Target: the lysozyme inhibitor LprI-like N-terminal domain-containing protein from Xanthomonadales.

Target sequence: MAVDVAAPLYGRDVVAEGRRLGLRPTYKGCLDASGGVIPDMRDCISEEMGYQDERLNRVYKQVMAKLDPTAKRALRDEERAWILQRDIDCDPGPEPGQGMELDAYGCAVRSTASRARELEQMLQK

Starting nanobody, numbered sequentially: QVQLVESGGGLVQAGGSLRLSCAASGFTIRFRVMYWYRQAPGKEREWVAAINGFSGNTEYADSVKGRFTISRDNAKNTVYLQMNSLKPEDTAVYYCYVELPEEYWGQGTQVTVSA

The predicted pose of the binder on its target:
């Protein structure tokens, strides 16, 4: 059941998408090993979210260290707007089932990874 | 506008219980690790507990394991700290904390445990 819902994310350009965003190979390996078992998939997603949060935090601080006060304020406002938008985009709705929760968590992982990548690109110029 | 508002502190005798609440706004706790910290007079702020909003997995400082329980209600966007078997050494201001990546602290709520 959960395996079937996740199947459209596998077998296409999921590996290329993950590589582009900087999702870890261990994340895909964890999901593959879960065999579609929801508690195991949730653990995989939680671990990757922890990694992507740390990645985002690290690069945000690096970018901030290079910015003047006006640009610092602008980035803070942008990040607050991004947080709000991500929470809206990934909202599973009221009373979500387990599959909808997994989709919401996966959405949050990808959005966080995407934001971290955006900031890393700012750092590289 | 990210805000964290703690409540539920107070004065209690040793062996008693209190339940702290942290109401969050400006973000969804479901997608975050939420933390409780505390600071006793004259001491550095120390970590107490954490909860992963995704999985519900929890972690505790050794000094509170078995006595404190962190939990959350994603629908109310609120994190809780149930404190049982309180000791005078638990006396502190308790703070809710999140990193987004900016660090956000609540104003804190005072817990006082009398002997």

All structures and binding changes here come from computation, not from observation.

Does F31L+F54W+P101T reduce the binder's affinity for the target?

Prediction: Yes, affinity seems to decrease, so the starting design remains the current lead. In CDR1, the smaller L31 loses F31's contacts with target C90 and A104. In CDR2, W54 finds new neighbors but gives up target M49 and a backbone hydrogen bond to target Y105. In CDR3, T101 adds contact with target L56. No single mutation can be blamed.

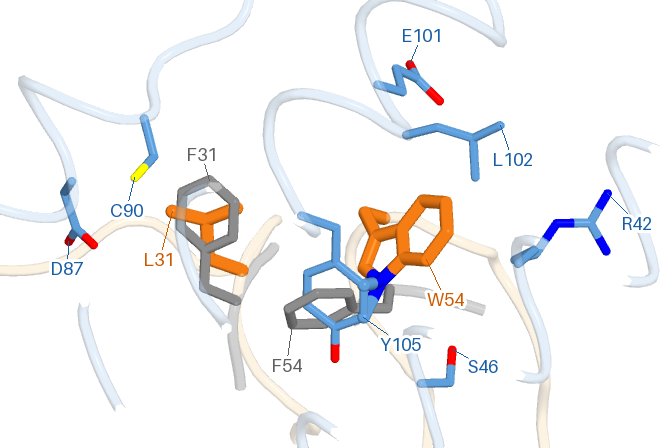
F31L and F54W near target R42, D87, C90 and Y105, with old side chains gray, new ones orange and target residues blue. In every panel, a dashed line is a polar contact in that particular model; the text goes by what most predictions agree on, which may be fewer bonds.

Rank T28S+P101L against the current lead: which binds more strongly?

Prediction: The variant appears stronger and becomes the current lead. L101 keeps proline's contacts with target N57, Y60 and E79 and also reaches L56. In CDR1, S28 loses a side-chain hydrogen bond to target D87 but keeps the backbone one. Leucine's longer nonpolar reach is a plausible source of the gain, though it is not tested alone.

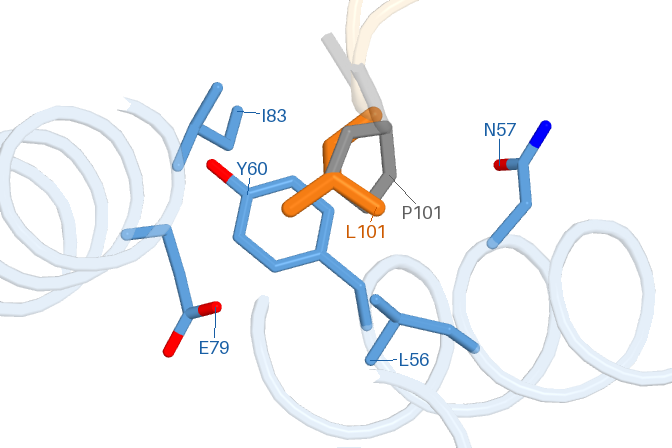
P101L beside target L56, N57, Y60 and E79.

Evaluate R30Q+E99Y: better binder, worse binder, or equivalent?

Prediction: Equivalent, so neither mutation is kept. Q30 still rests on target P92 but loses arginine's salt bridge to target E101. In CDR3, Y99 replaces a salt bridge to target K61 with a hydrogen bond and packs against target N57. Either these charge pairs add little or the new contacts compensate.

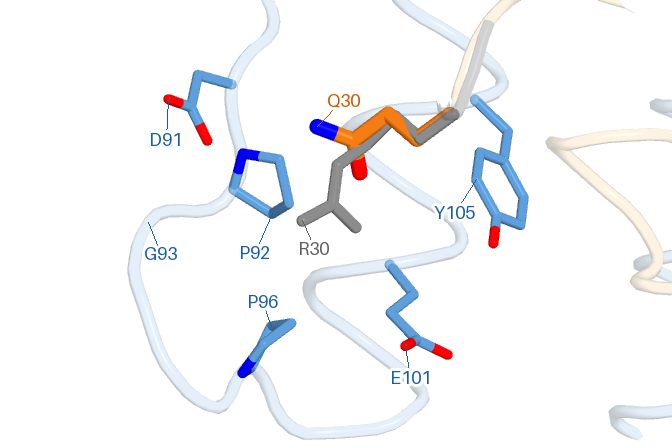
R30Q near target P92, E101 and Y105.

Is it true that R30K+F54Y+L100A would leave binding unaffected?

Prediction: Yes, essentially, and the current lead stays. K30 leaves target P92 and moves its salt bridge from target E101 to D91. Y54 adds target R42 and E101 to its Y105 contact, while A100 trades a glancing touch on target I83 for a backbone hydrogen bond to R80. The contacts shift without a net benefit.

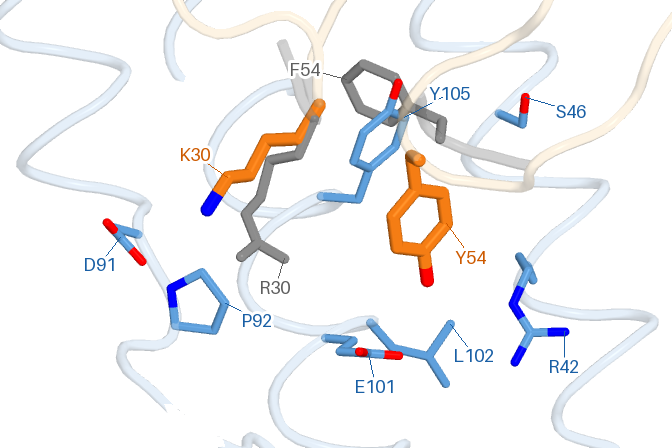
F54Y and R30K near target R42, D91, E101 and Y105.

Does R30L+R32N+Y104Q lower affinity?

Prediction: No, affinity seems steady, and the variant is set aside. L30 loses the bridge to target E101, and Q104 loses tyrosine's hydrogen bond to target R80. N32 gives up a salt bridge to target D53 but also removes a positive charge from beside target R86, effects that may cancel.

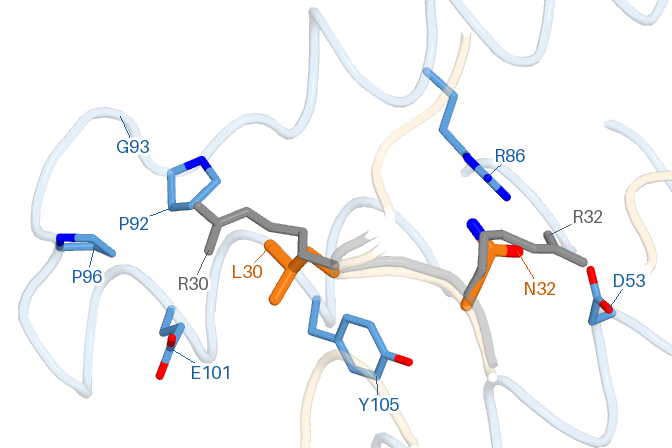
R30L and R32N near target D53, R86, P92 and E101.

Which binds more strongly, F27Y+N52T+L100I or the current lead?

Prediction: Neither; they look equivalent, and the lead stands. Y27 settles against target I83, while T52 and I100 only graze the target, like their predecessors. Hydrogen bonds form elsewhere to target D43 and S46, perhaps offsetting binder S28's lost hold on target D87.

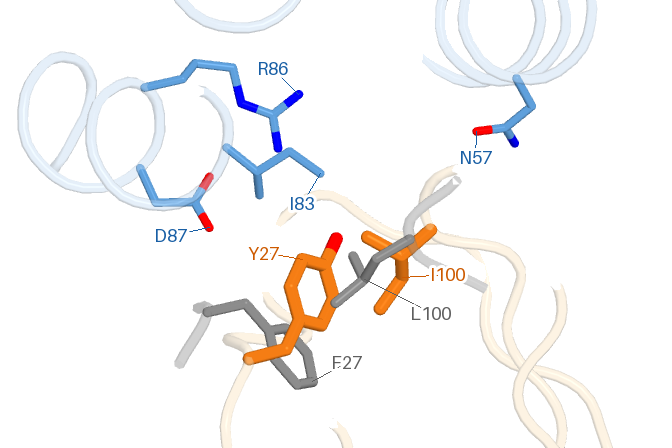
F27Y and L100I near target N57, I83 and D87.

Is R30L+G53Y+E102M a better, worse or equivalent binder?

Prediction: A worse binder, so it is dropped. L30 again loses the bridge to target E101, though it gains Y105. Y53 builds new contacts with target S46, M49, D53 and Y105. M102, however, forfeits glutamate's hydrogen bond to target Y60 and salt bridge to R76. An uncharged side chain probably suits that polar spot poorly, although a cost from the bulky Y53 cannot be excluded.

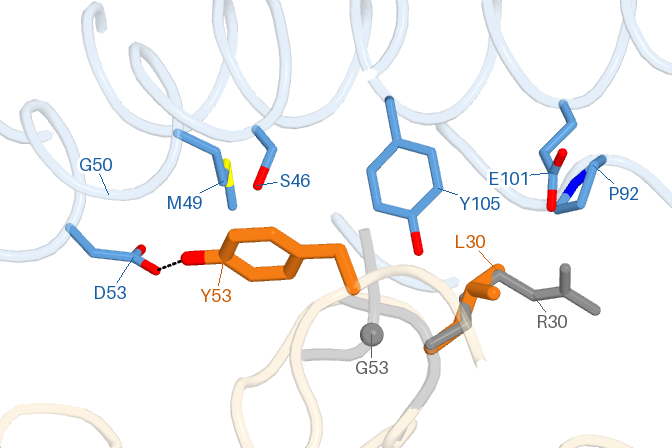
R30L and G53Y near target M49, D53, P92 and Y105.

Would R30I+F54W leave binding unaffected?

Prediction: No, binding would drop, and the current lead stays. I30 swaps the bridge to target E101 for packing on Y105. W54 touches more of the target, adding R42, I45 and S46, but binder F31 slips off target A104. Both W54 variants so far fare worse, hinting that the double ring fits awkwardly, though the contacts do not settle the cause.

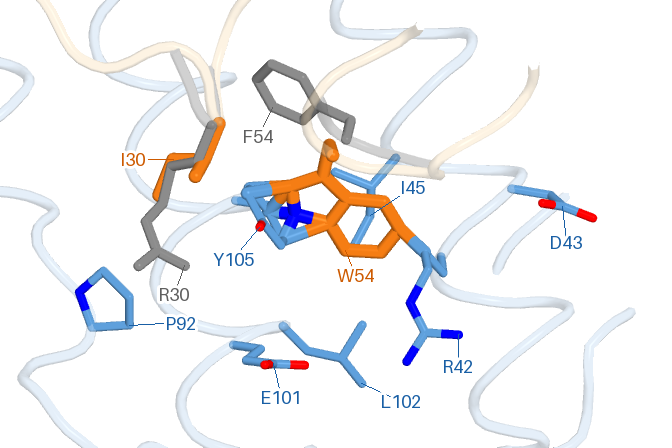
F54W and R30I near target R42, I45, P92 and Y105.

Does S28R+E99I weaken binding?

Prediction: No, affinity seems steady, and neither mutation is carried forward. R28 makes the same contacts with target D87 as serine, including a backbone hydrogen bond that needs no particular side chain. I99 loses the bridge to target K61 and gains nothing, again suggesting that this bridge is dispensable.

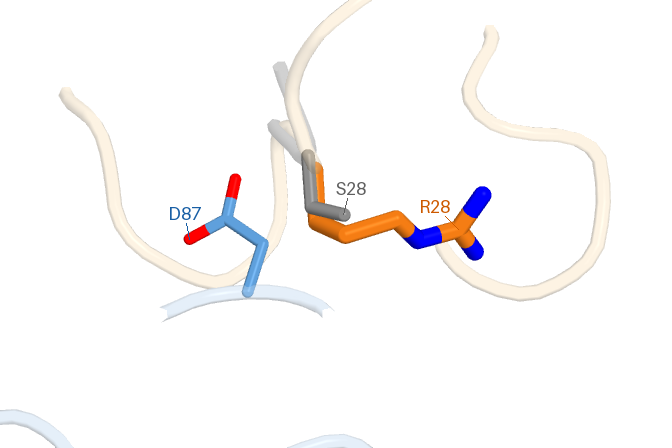
S28R beside target D87.

Rank F31I+N52L against the current lead: which binds more strongly?

Prediction: The current lead, by a wide margin. The variant cannot be placed reliably on the target, so its contacts are unknown. Binder N52 only brushes target S46 in the lead, whereas F31 nestles among target D87, C90, A104, Y105 and A108, making the lost ring the likelier cause.

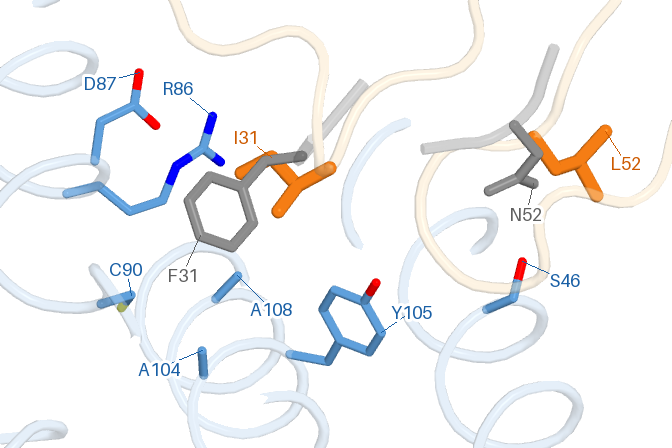
F31I and N52L with target S46, D87, C90 and Y105.

Evaluate F31G+E102G: better, worse, or equivalent?

Prediction: A far worse binder, also discarded, with no trustworthy bound structure. Glycine removes both the ring at binder position 31 and the carboxylate that engages target Y60 and R76. It also makes loops more flexible. The shares of these effects cannot be separated.

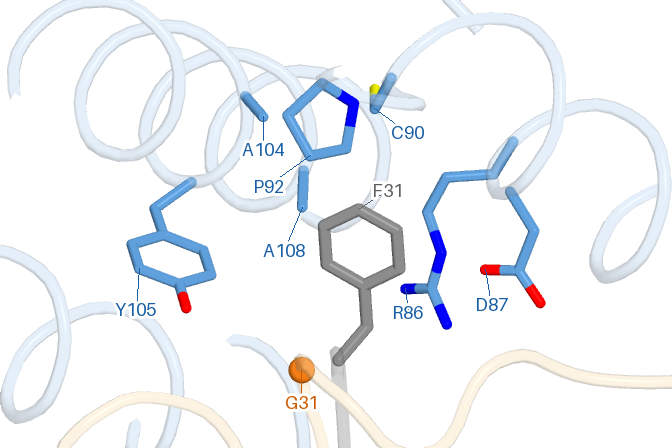
F31G with target D87, C90, A104, Y105 and A108.

Is it true that G26I+F31L would leave binding unchanged?

Prediction: No, binding would fall, so the lead stands. I26 gains packing on target L84, and binder R32 forms a bridge to target D87. Yet L31 once more misses target C90 and A104, suggesting that leucine cannot fill the space that phenylalanine's flat ring occupies.

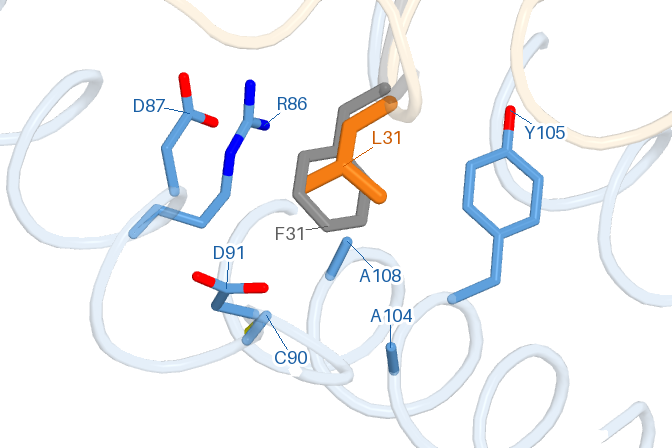
F31L near target D87, C90, A104 and Y105.

Does R32Q+F54Y+S55N reduce affinity?

Prediction: No, affinity seems to increase, and this variant becomes the current lead. Q32 sheds both the bridge to target D53 and the repulsion from target R86. Y54 spreads from target Y105 onto I45, S46, M49 and A108, with a backbone hydrogen bond to R42. N55, where serine made only slight contact, hydrogen-bonds to target D43 and packs on S46. F54Y appeared earlier in a variant with no gain, so the benefit may depend on its partners.

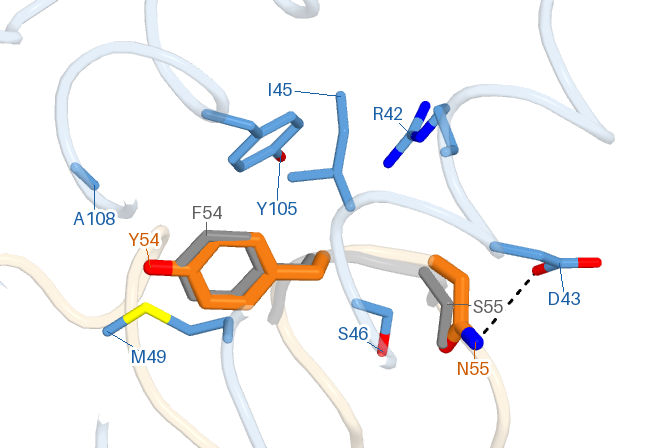
F54Y and S55N near target R42, D43, I45, S46, M49 and Y105.

Between R30L+F31I and the current lead, which binds more strongly?

Prediction: The current lead, which is retained. L30 keeps its packing but loses the bridge to target E101, a loss tolerated before. I31 picks up target R86 while losing D87, C90 and A104, which again points to the missing aromatic ring.

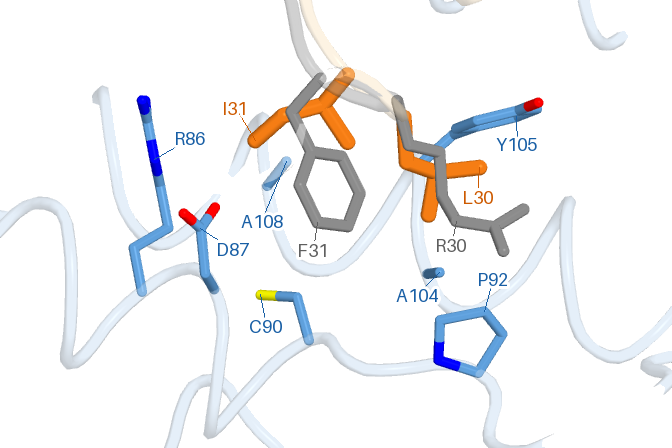
F31I and R30L near target R86, D87, C90, P92 and Y105.

Is G53V+Y104W a better, worse or equivalent binder?

Prediction: Equivalent, so it is not adopted. V53 loses glycine's backbone hydrogen bond to target Y105, and binder Y54 and N55 lose some contacts. W104 lacks tyrosine's hydrogen bond to target R80, but binder Q1 forms one instead, perhaps partly compensating.

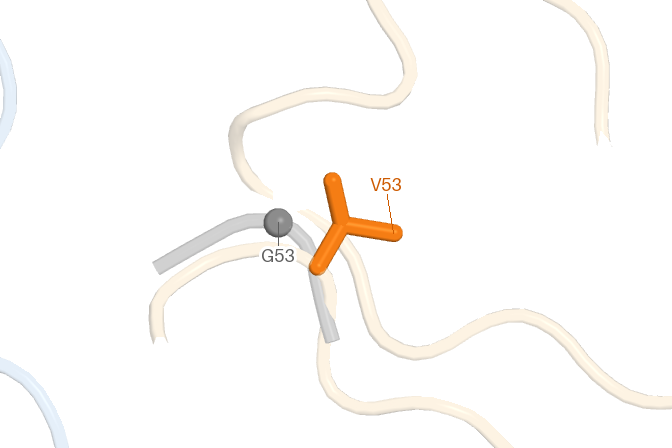
G53V, with no target residue close enough to be drawn.

Would E99P+E102D leave binding unaffected?

Prediction: Yes, essentially, and the lead is unchanged. Binder position 99 has only faint contact before and after. The shorter D102 loses target Y60 but forms salt bridges with both R76 and R80. Alongside the poorer M102 and G102 variants, this suggests that negative charge matters here more than length.

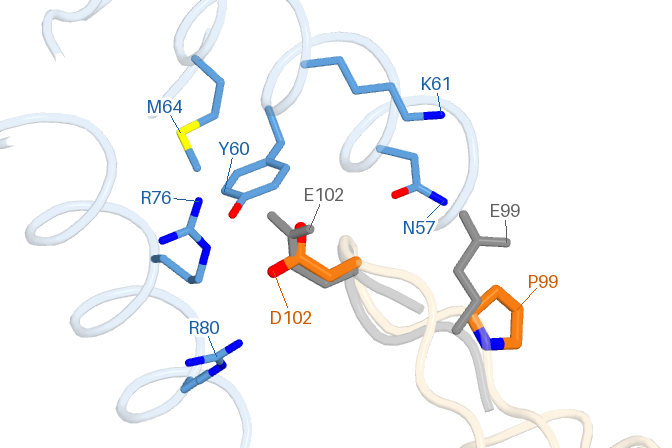
E102D and E99P near target N57, Y60, R76 and R80.

Does L100M+L101R lower affinity?

Prediction: No, affinity seems to increase, and both mutations are kept. M100 packs on target I83 just as leucine does. R101 preserves the packing on target L56, N57, Y60 and E79, and adds hydrogen bonds to N57 and salt bridges to D53 and E79. Its long stem and positive tip suit a partly nonpolar patch flanked by acids, making it the likelier contributor.

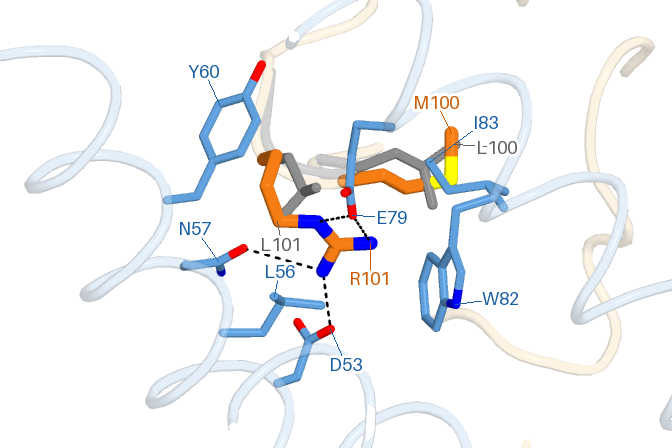
L101R and L100M near target D53, L56, Y60, E79 and I83.

The best design overall carries T28S+R32Q+F54Y+S55N+L100M+L101R. It has a confidently modelled interface and is predicted to bind far better than the start.

Final sequence: QVQLVESGGGLVQAGGSLRLSCAASGFSIRFQVMYWYRQAPGKEREWVAAINGYNGNTEYADSVKGRFTISRDNAKNTVYLQMNSLKPEDTAVYYCYVEMREEYWGQGTQVTVSA

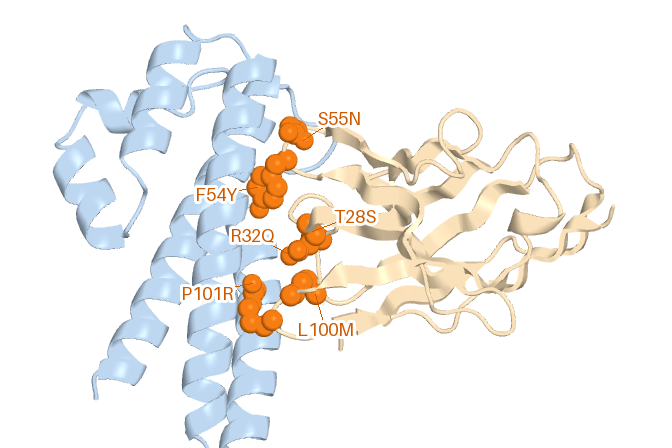
The whole final complex, with the target pale blue, the binder pale orange and side chains that differ from the start as orange spheres.

The predictions favor phenylalanine at binder position 31, against target C90, A104, Y105 and A108. They favor arginine at 101, reaching target D53 and E79, and an acid at 102, facing target R76. In CDR2 they favor Y54 across target I45, M49 and Y105 together with N55 beside target D43, a pair that arrives with Q32. Binder positions 28, 30, 99, 100 and 104 appear more tolerant. The changes to avoid are a smaller aliphatic residue or glycine at 31, tryptophan at 54 and loss of the charge at 102, although each is seen only alongside other mutations.